# A nanobody against a FeoA-like domain

The target is the ferrous iron transporter FeoA-like domain-containing protein from Bacillota.

Target sequence: MEQTIKLSQGRIGNTYTVQKMELPINIEKRLEALGMTHGTSVLILNSKSRGVLIVKVRGTRFALGRNITENIQVGGTA

Starting nanobody, numbered sequentially along the chain: EVQLVESGGGVVQPGRSLRLSCAASGFTSSDDDNSWVRQAPGKGLEWIGDIDKDGKTDYNPSLKSLVTISRDDSTNTLYLQMNSLRAEDTAIYYCAKFVDDGGIYPILWGKGTLVTVSS

All structures and outcomes here come from a prediction model, and real binding may differ.

## CDR3 and the surface around target Lys48

The first step, Y105N in CDR3, brings a large predicted loss. The binder's Tyr105 rests against target Val52, Ala63 and Leu64, and its backbone hydrogen-bonds to that of Ala63. With asparagine, the model finds no reliable binding position, probably because a small polar side chain cannot cover this nonpolar patch. The starting design remains the template, the best design so far, on which the next mutations are made.

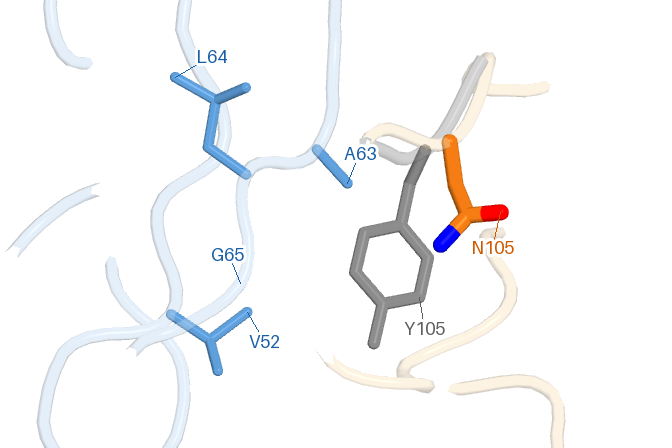
Y105N beside target Val52, Ala63, Leu64 and Gly65, with the old side chain gray, the new one orange and target residues blue. The close-ups each come from a single predicted structure, whose polar contacts are dashed; the text follows the consensus of the predictions, so the two can differ.

With S35E in CDR1, computed binding goes down. The binder's Ser35 only grazes target Lys48. Glutamate could in principle pair with that lysine, but the complex becomes uncertain, perhaps for lack of room for a longer, charged side chain.

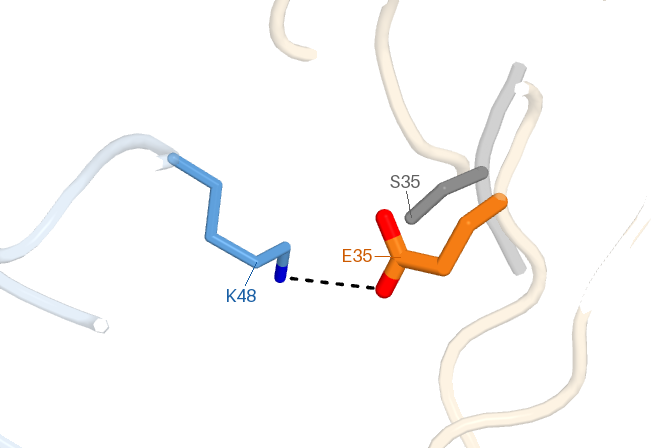
S35E beside target Lys48.

Together, D50S in CDR2 and G102P and I104F in CDR3 are predicted to be strongly deleterious. In the template, Asp50 forms a salt bridge with target Lys48 and a hydrogen bond with Ser49, while Ile104 nestles against target Arg30, Leu31, Leu64 and Ile68. The variant cannot be placed reliably. Lost charge, a stiffer loop and added bulk are all possible causes.

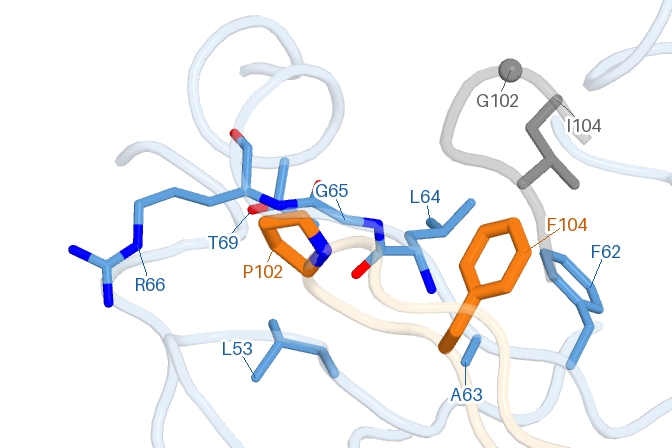
I104F and G102P overlaid on the template's pose, near target Phe62, Ala63, Leu64 and Gly65.

The combination of D58N, G102L and Y105F is far inferior by the score. It neutralizes a CDR2 residue lying against target Ser49, enlarges a CDR3 glycine that skims target Ile27 and Arg30, and removes the hydroxyl of binder Tyr105. No dependable complex emerges, and the three effects cannot be separated.

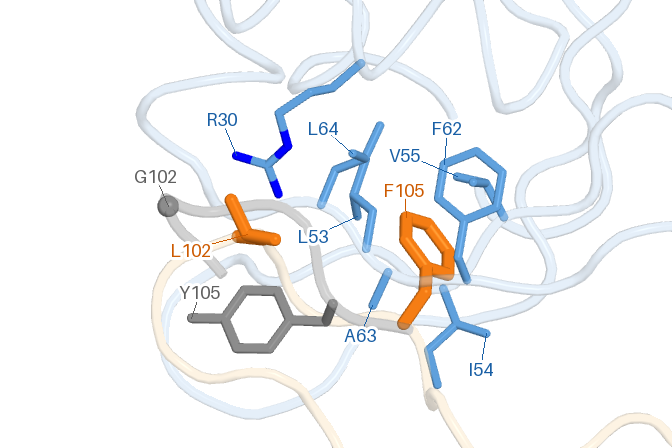
Y105F and G102L overlaid on the template's pose, near target Arg30, Ile54, Phe62 and Ala63.

F98W in CDR3 is computed to be unfavorable. The binder's Phe98 fits against target Lys48, Ile54 and Ala63. Tryptophan is also aromatic, yet it leaves the binding position in doubt, suggesting that its larger ring does not fit.

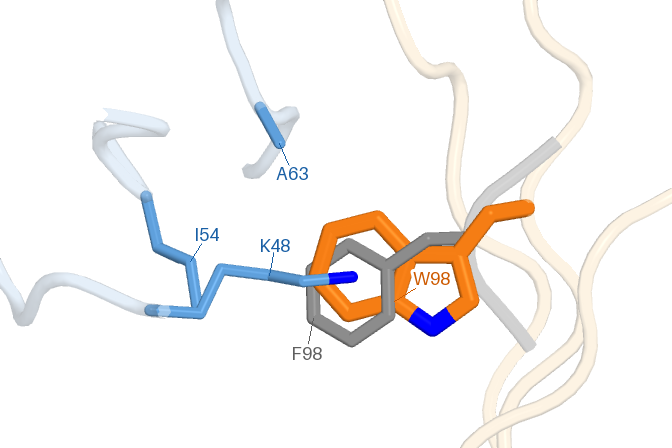
F98W beside target Lys48, Ile54 and Ala63.

Computed binding goes down sharply with D101Y, G103I and Y105W, all in CDR3. The template's Asp101 forms a salt bridge with target Arg30, and its Gly103 shares a backbone hydrogen bond with target Gly65. The variant has no clear placement. Bulk at position 103 or 105 could disturb the close approach of the two backbones, though no mutation is tested alone.

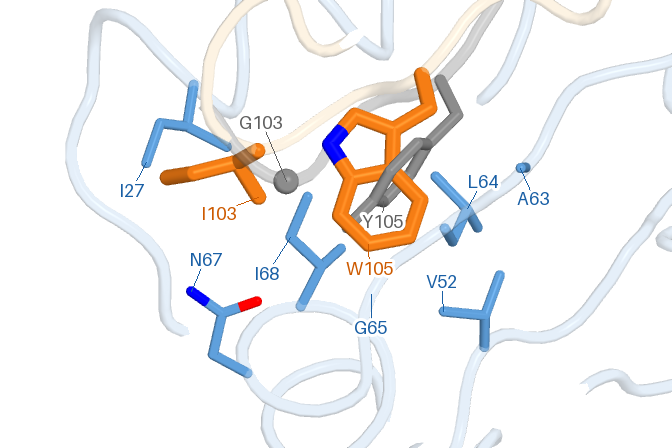
Y105W and G103I among target Ile27, Val52, Ala63, Leu64 and Gly65.

## CDR2 and the target loop at Arg50

D52H in CDR2 gives a predicted gain and enters the template. The binder's Asp52 has no lasting target contact, whereas His52 lies against target Arg50, which also gains a salt bridge with binder Asp58. The ring may help hold the flexible arginine within reach of that acid.

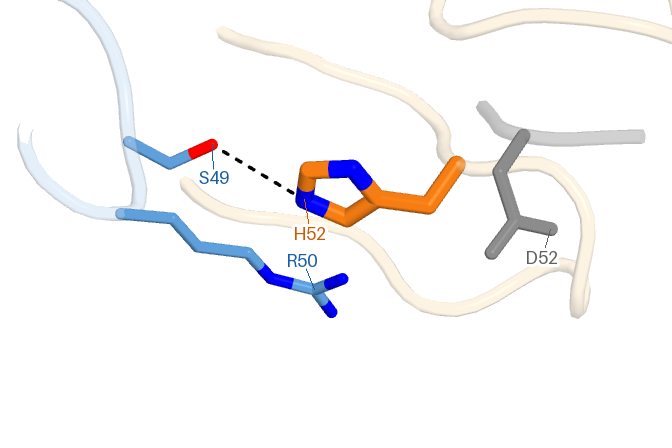
D52H beside target Ser49 and Arg50.

The next step combines T28S, N34M and H52Y and is predicted to be deleterious. CDR1 positions 28 and 34 make no steady target contact before or after. The binder's Tyr52 stays against target Arg50 and adds a hydrogen bond to Ser49, but binder Asp33 loses its salt bridge with target Lys48. That loss may outweigh the new bond.

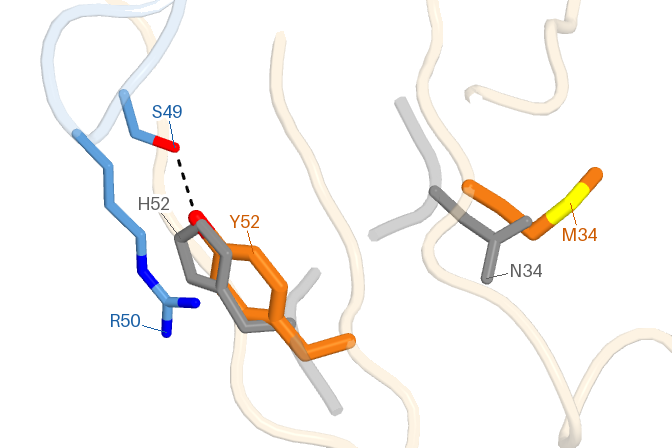
H52Y and N34M, with target Ser49 and Arg50.

D33E, H52Y and K56S together give a predicted loss. The binder's Glu33 keeps the bridge to target Lys48, its Tyr52 and Asp58 gain hydrogen bonds to target Ser49, and its Ser56 brushes target Arg50. These contacts do not explain the result. H52Y is shared with the previous step, which casts suspicion on tyrosine without isolating it.

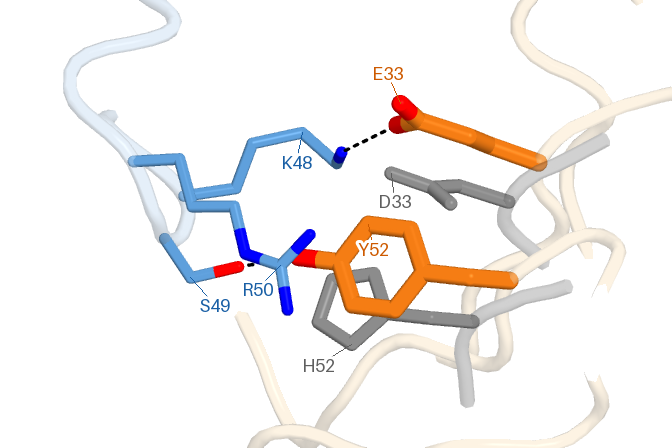
H52Y and D33E beside target Lys48, Ser49 and Arg50.

## CDR3 along the target strands

G103E, Y105A and I107V are jointly computed to be highly unfavorable. They add a charged side chain beside target Gly65, remove the ring covering target Val52, Ala63 and Leu64, and shorten the residue touching target Phe62. The model no longer settles on a complex, plausibly because so much nonpolar surface is gone.

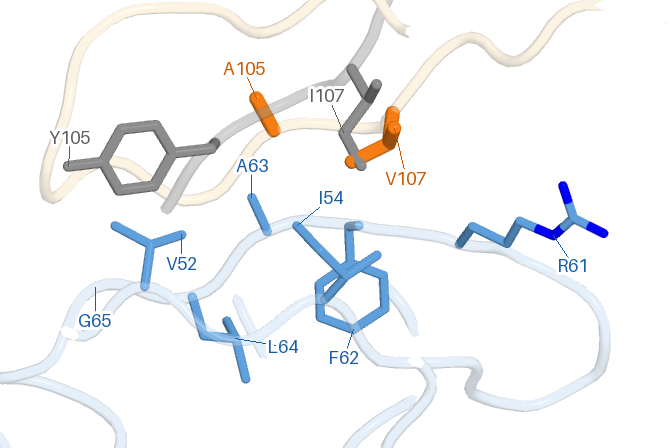
I107V and Y105A near target Val52, Phe62, Ala63 and Leu64.

F98V sends computed binding far down. Valine probably cannot span target Lys48, Ile54 and Ala63 as phenylalanine does, and the binder's placement becomes unreliable. Taken with F98W, this suggests a space suited to a single ring.

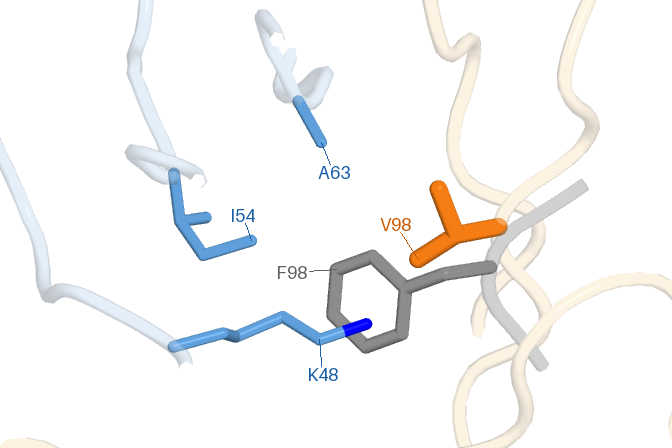
F98V beside target Lys48, Ile54 and Ala63.

A step with S35N, D58N and G103S produces a large predicted loss. The template's Asp58 now pairs with target Arg50, and asparagine lacks the charge for that salt bridge. The other mutations add bulk near target Lys48 and Gly65. Any of the three could contribute, and there is no trustworthy structure to inspect.

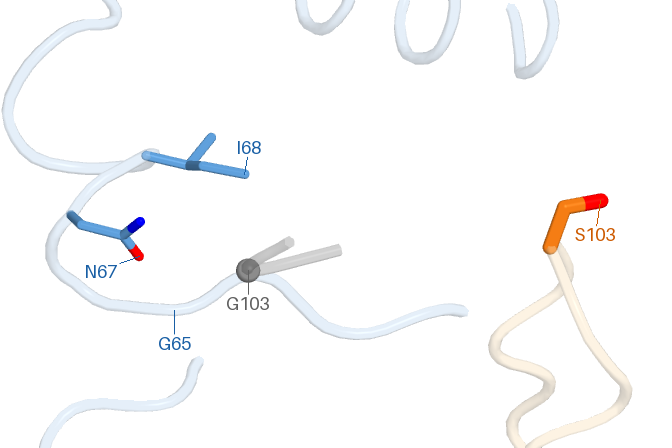
G103S overlaid on the template's pose, near target Gly65, Asn67 and Ile68.

## The interface rim and the target helix at Arg30

D31S, D101Y and P106E are predicted to be beneficial as a set, and all pass into the template. Binder position 101 gives up its salt bridge and backbone hydrogen bond to target Arg30, but the tyrosine still lies against that arginine, a common partner for aromatic rings. Binder positions 31 and 106 have no stable target contact in either form. Elsewhere, binder His52 gains a hydrogen bond to target Arg50, and binder Leu45 loses contact with target Leu45. The source of the gain is unclear, but D101Y now seems an unlikely cause of the earlier loss alongside G103I and Y105W.

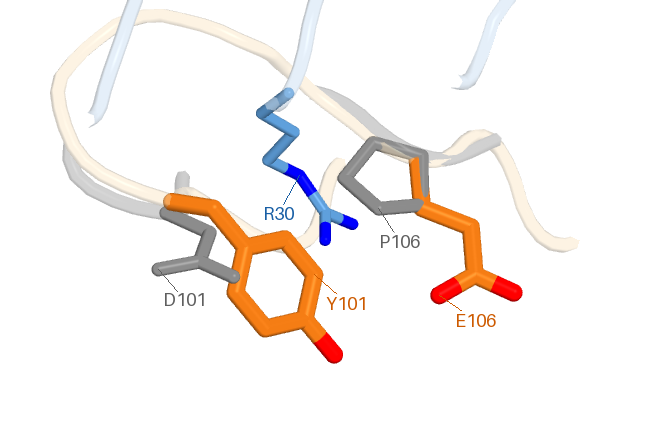
D101Y and P106E, with target Arg30.

The CDR3 variant carrying G102F, G103L and I107F is far inferior by the score. The template's glycines run close to target Ile27 and Gly65, and its Ile107 sits against target Ile54, Phe62 and Ala63. Enlarging all three leaves no convincing complex, possibly through crowding or lost backbone flexibility.

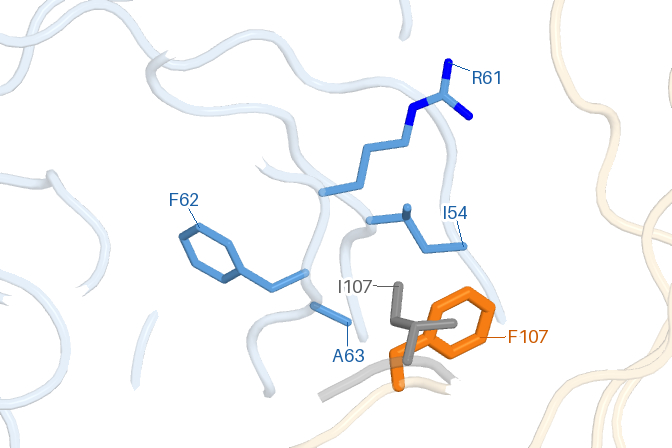
I107F overlaid on the template's pose, near target Ile54, Arg61, Phe62 and Ala63.

D33E alone is predicted to be neutral, so the template keeps Asp33 in CDR1. Either acid forms the salt bridge with target Lys48, suggesting that charge matters more than length here.

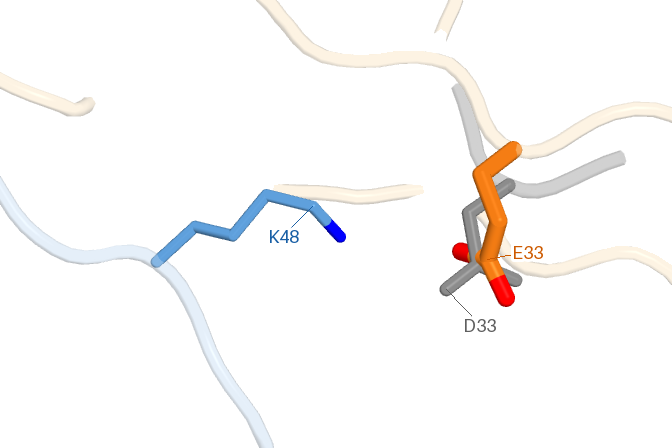
D33E beside target Lys48.

With D32Y, K53P and V99D, one in each CDR, computed binding goes up, and all three join the template. None of these positions touches the target consistently before or after, so direct contacts offer no explanation. An effect on loop shape is one possibility.

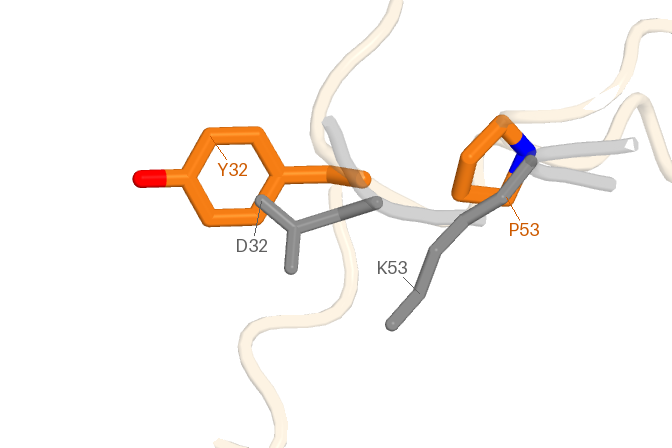
D32Y and K53P, with no target residue close enough to be drawn.

I104N in CDR3 is computed to be strongly unfavorable. The binder's Ile104 tucks between Ile27, Arg30 and Leu31 of the target helix and Leu64 of a target strand. Asparagine leaves the complex unresolved, probably because a polar amide is costly to bury in this largely hydrophobic site.

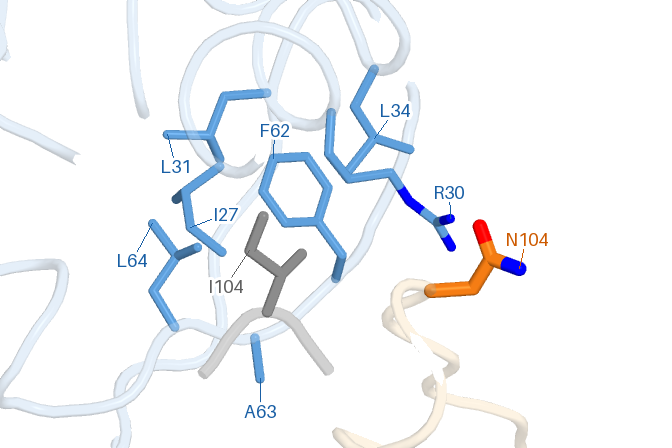
I104N overlaid on the template's pose, near target Ile27, Arg30, Leu31 and Leu64.

## The whole interface

The best design carries D31S, D32Y, D52H, K53P, V99D, D101Y and P106E. It is far superior to the start by the score, and its interface is predicted with moderate confidence.

Final sequence: EVQLVESGGGVVQPGRSLRLSCAASGFTSSSYDNSWVRQAPGKGLEWIGDIHPDGKTDYNPSLKSLVTISRDDSTNTLYLQMNSLRAEDTAIYYCAKFDDYGGIYEILWGKGTLVTVSS

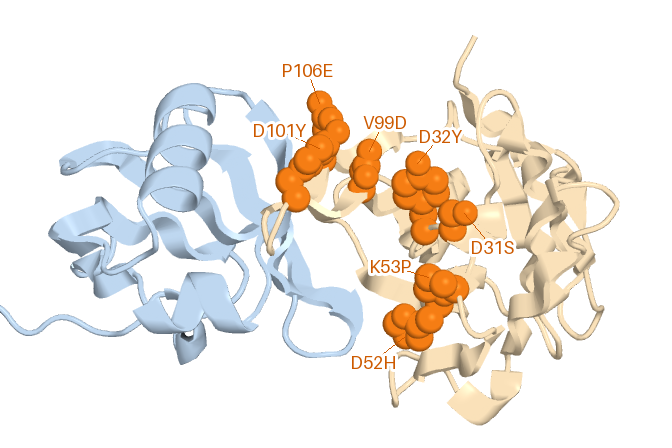
The final complex, with the target pale blue, the binder pale orange and side chains that differ from the start as orange spheres.

The predictions favor a CDR3 that covers the target's nonpolar surface with closely fitting side chains: Phe98, Tyr105 and Ile107 along the strands, and Ile104 against the helix. The binder's Gly103 and Tyr105 also make backbone hydrogen bonds to target Gly65 and Ala63, and tyrosine is accepted at position 101 against target Arg30.

On the polar side, they favor acids facing the target's basic residues: binder Asp50 and either acid at position 33 for target Lys48, and binder Asp58, with His52 alongside, for target Arg50. The binder's framework adds Leu45 at target Asn46 and Trp47 against target Lys48 and Ser49, though neither position is varied here.

The predictions argue against asparagine at binder position 104 or 105, valine or tryptophan at 98, and glutamate at 35. Replacing the binder's Asp50, His52, Asp58, Gly102, Gly103 or Ile107 also looks risky, although that evidence comes only from combined mutations.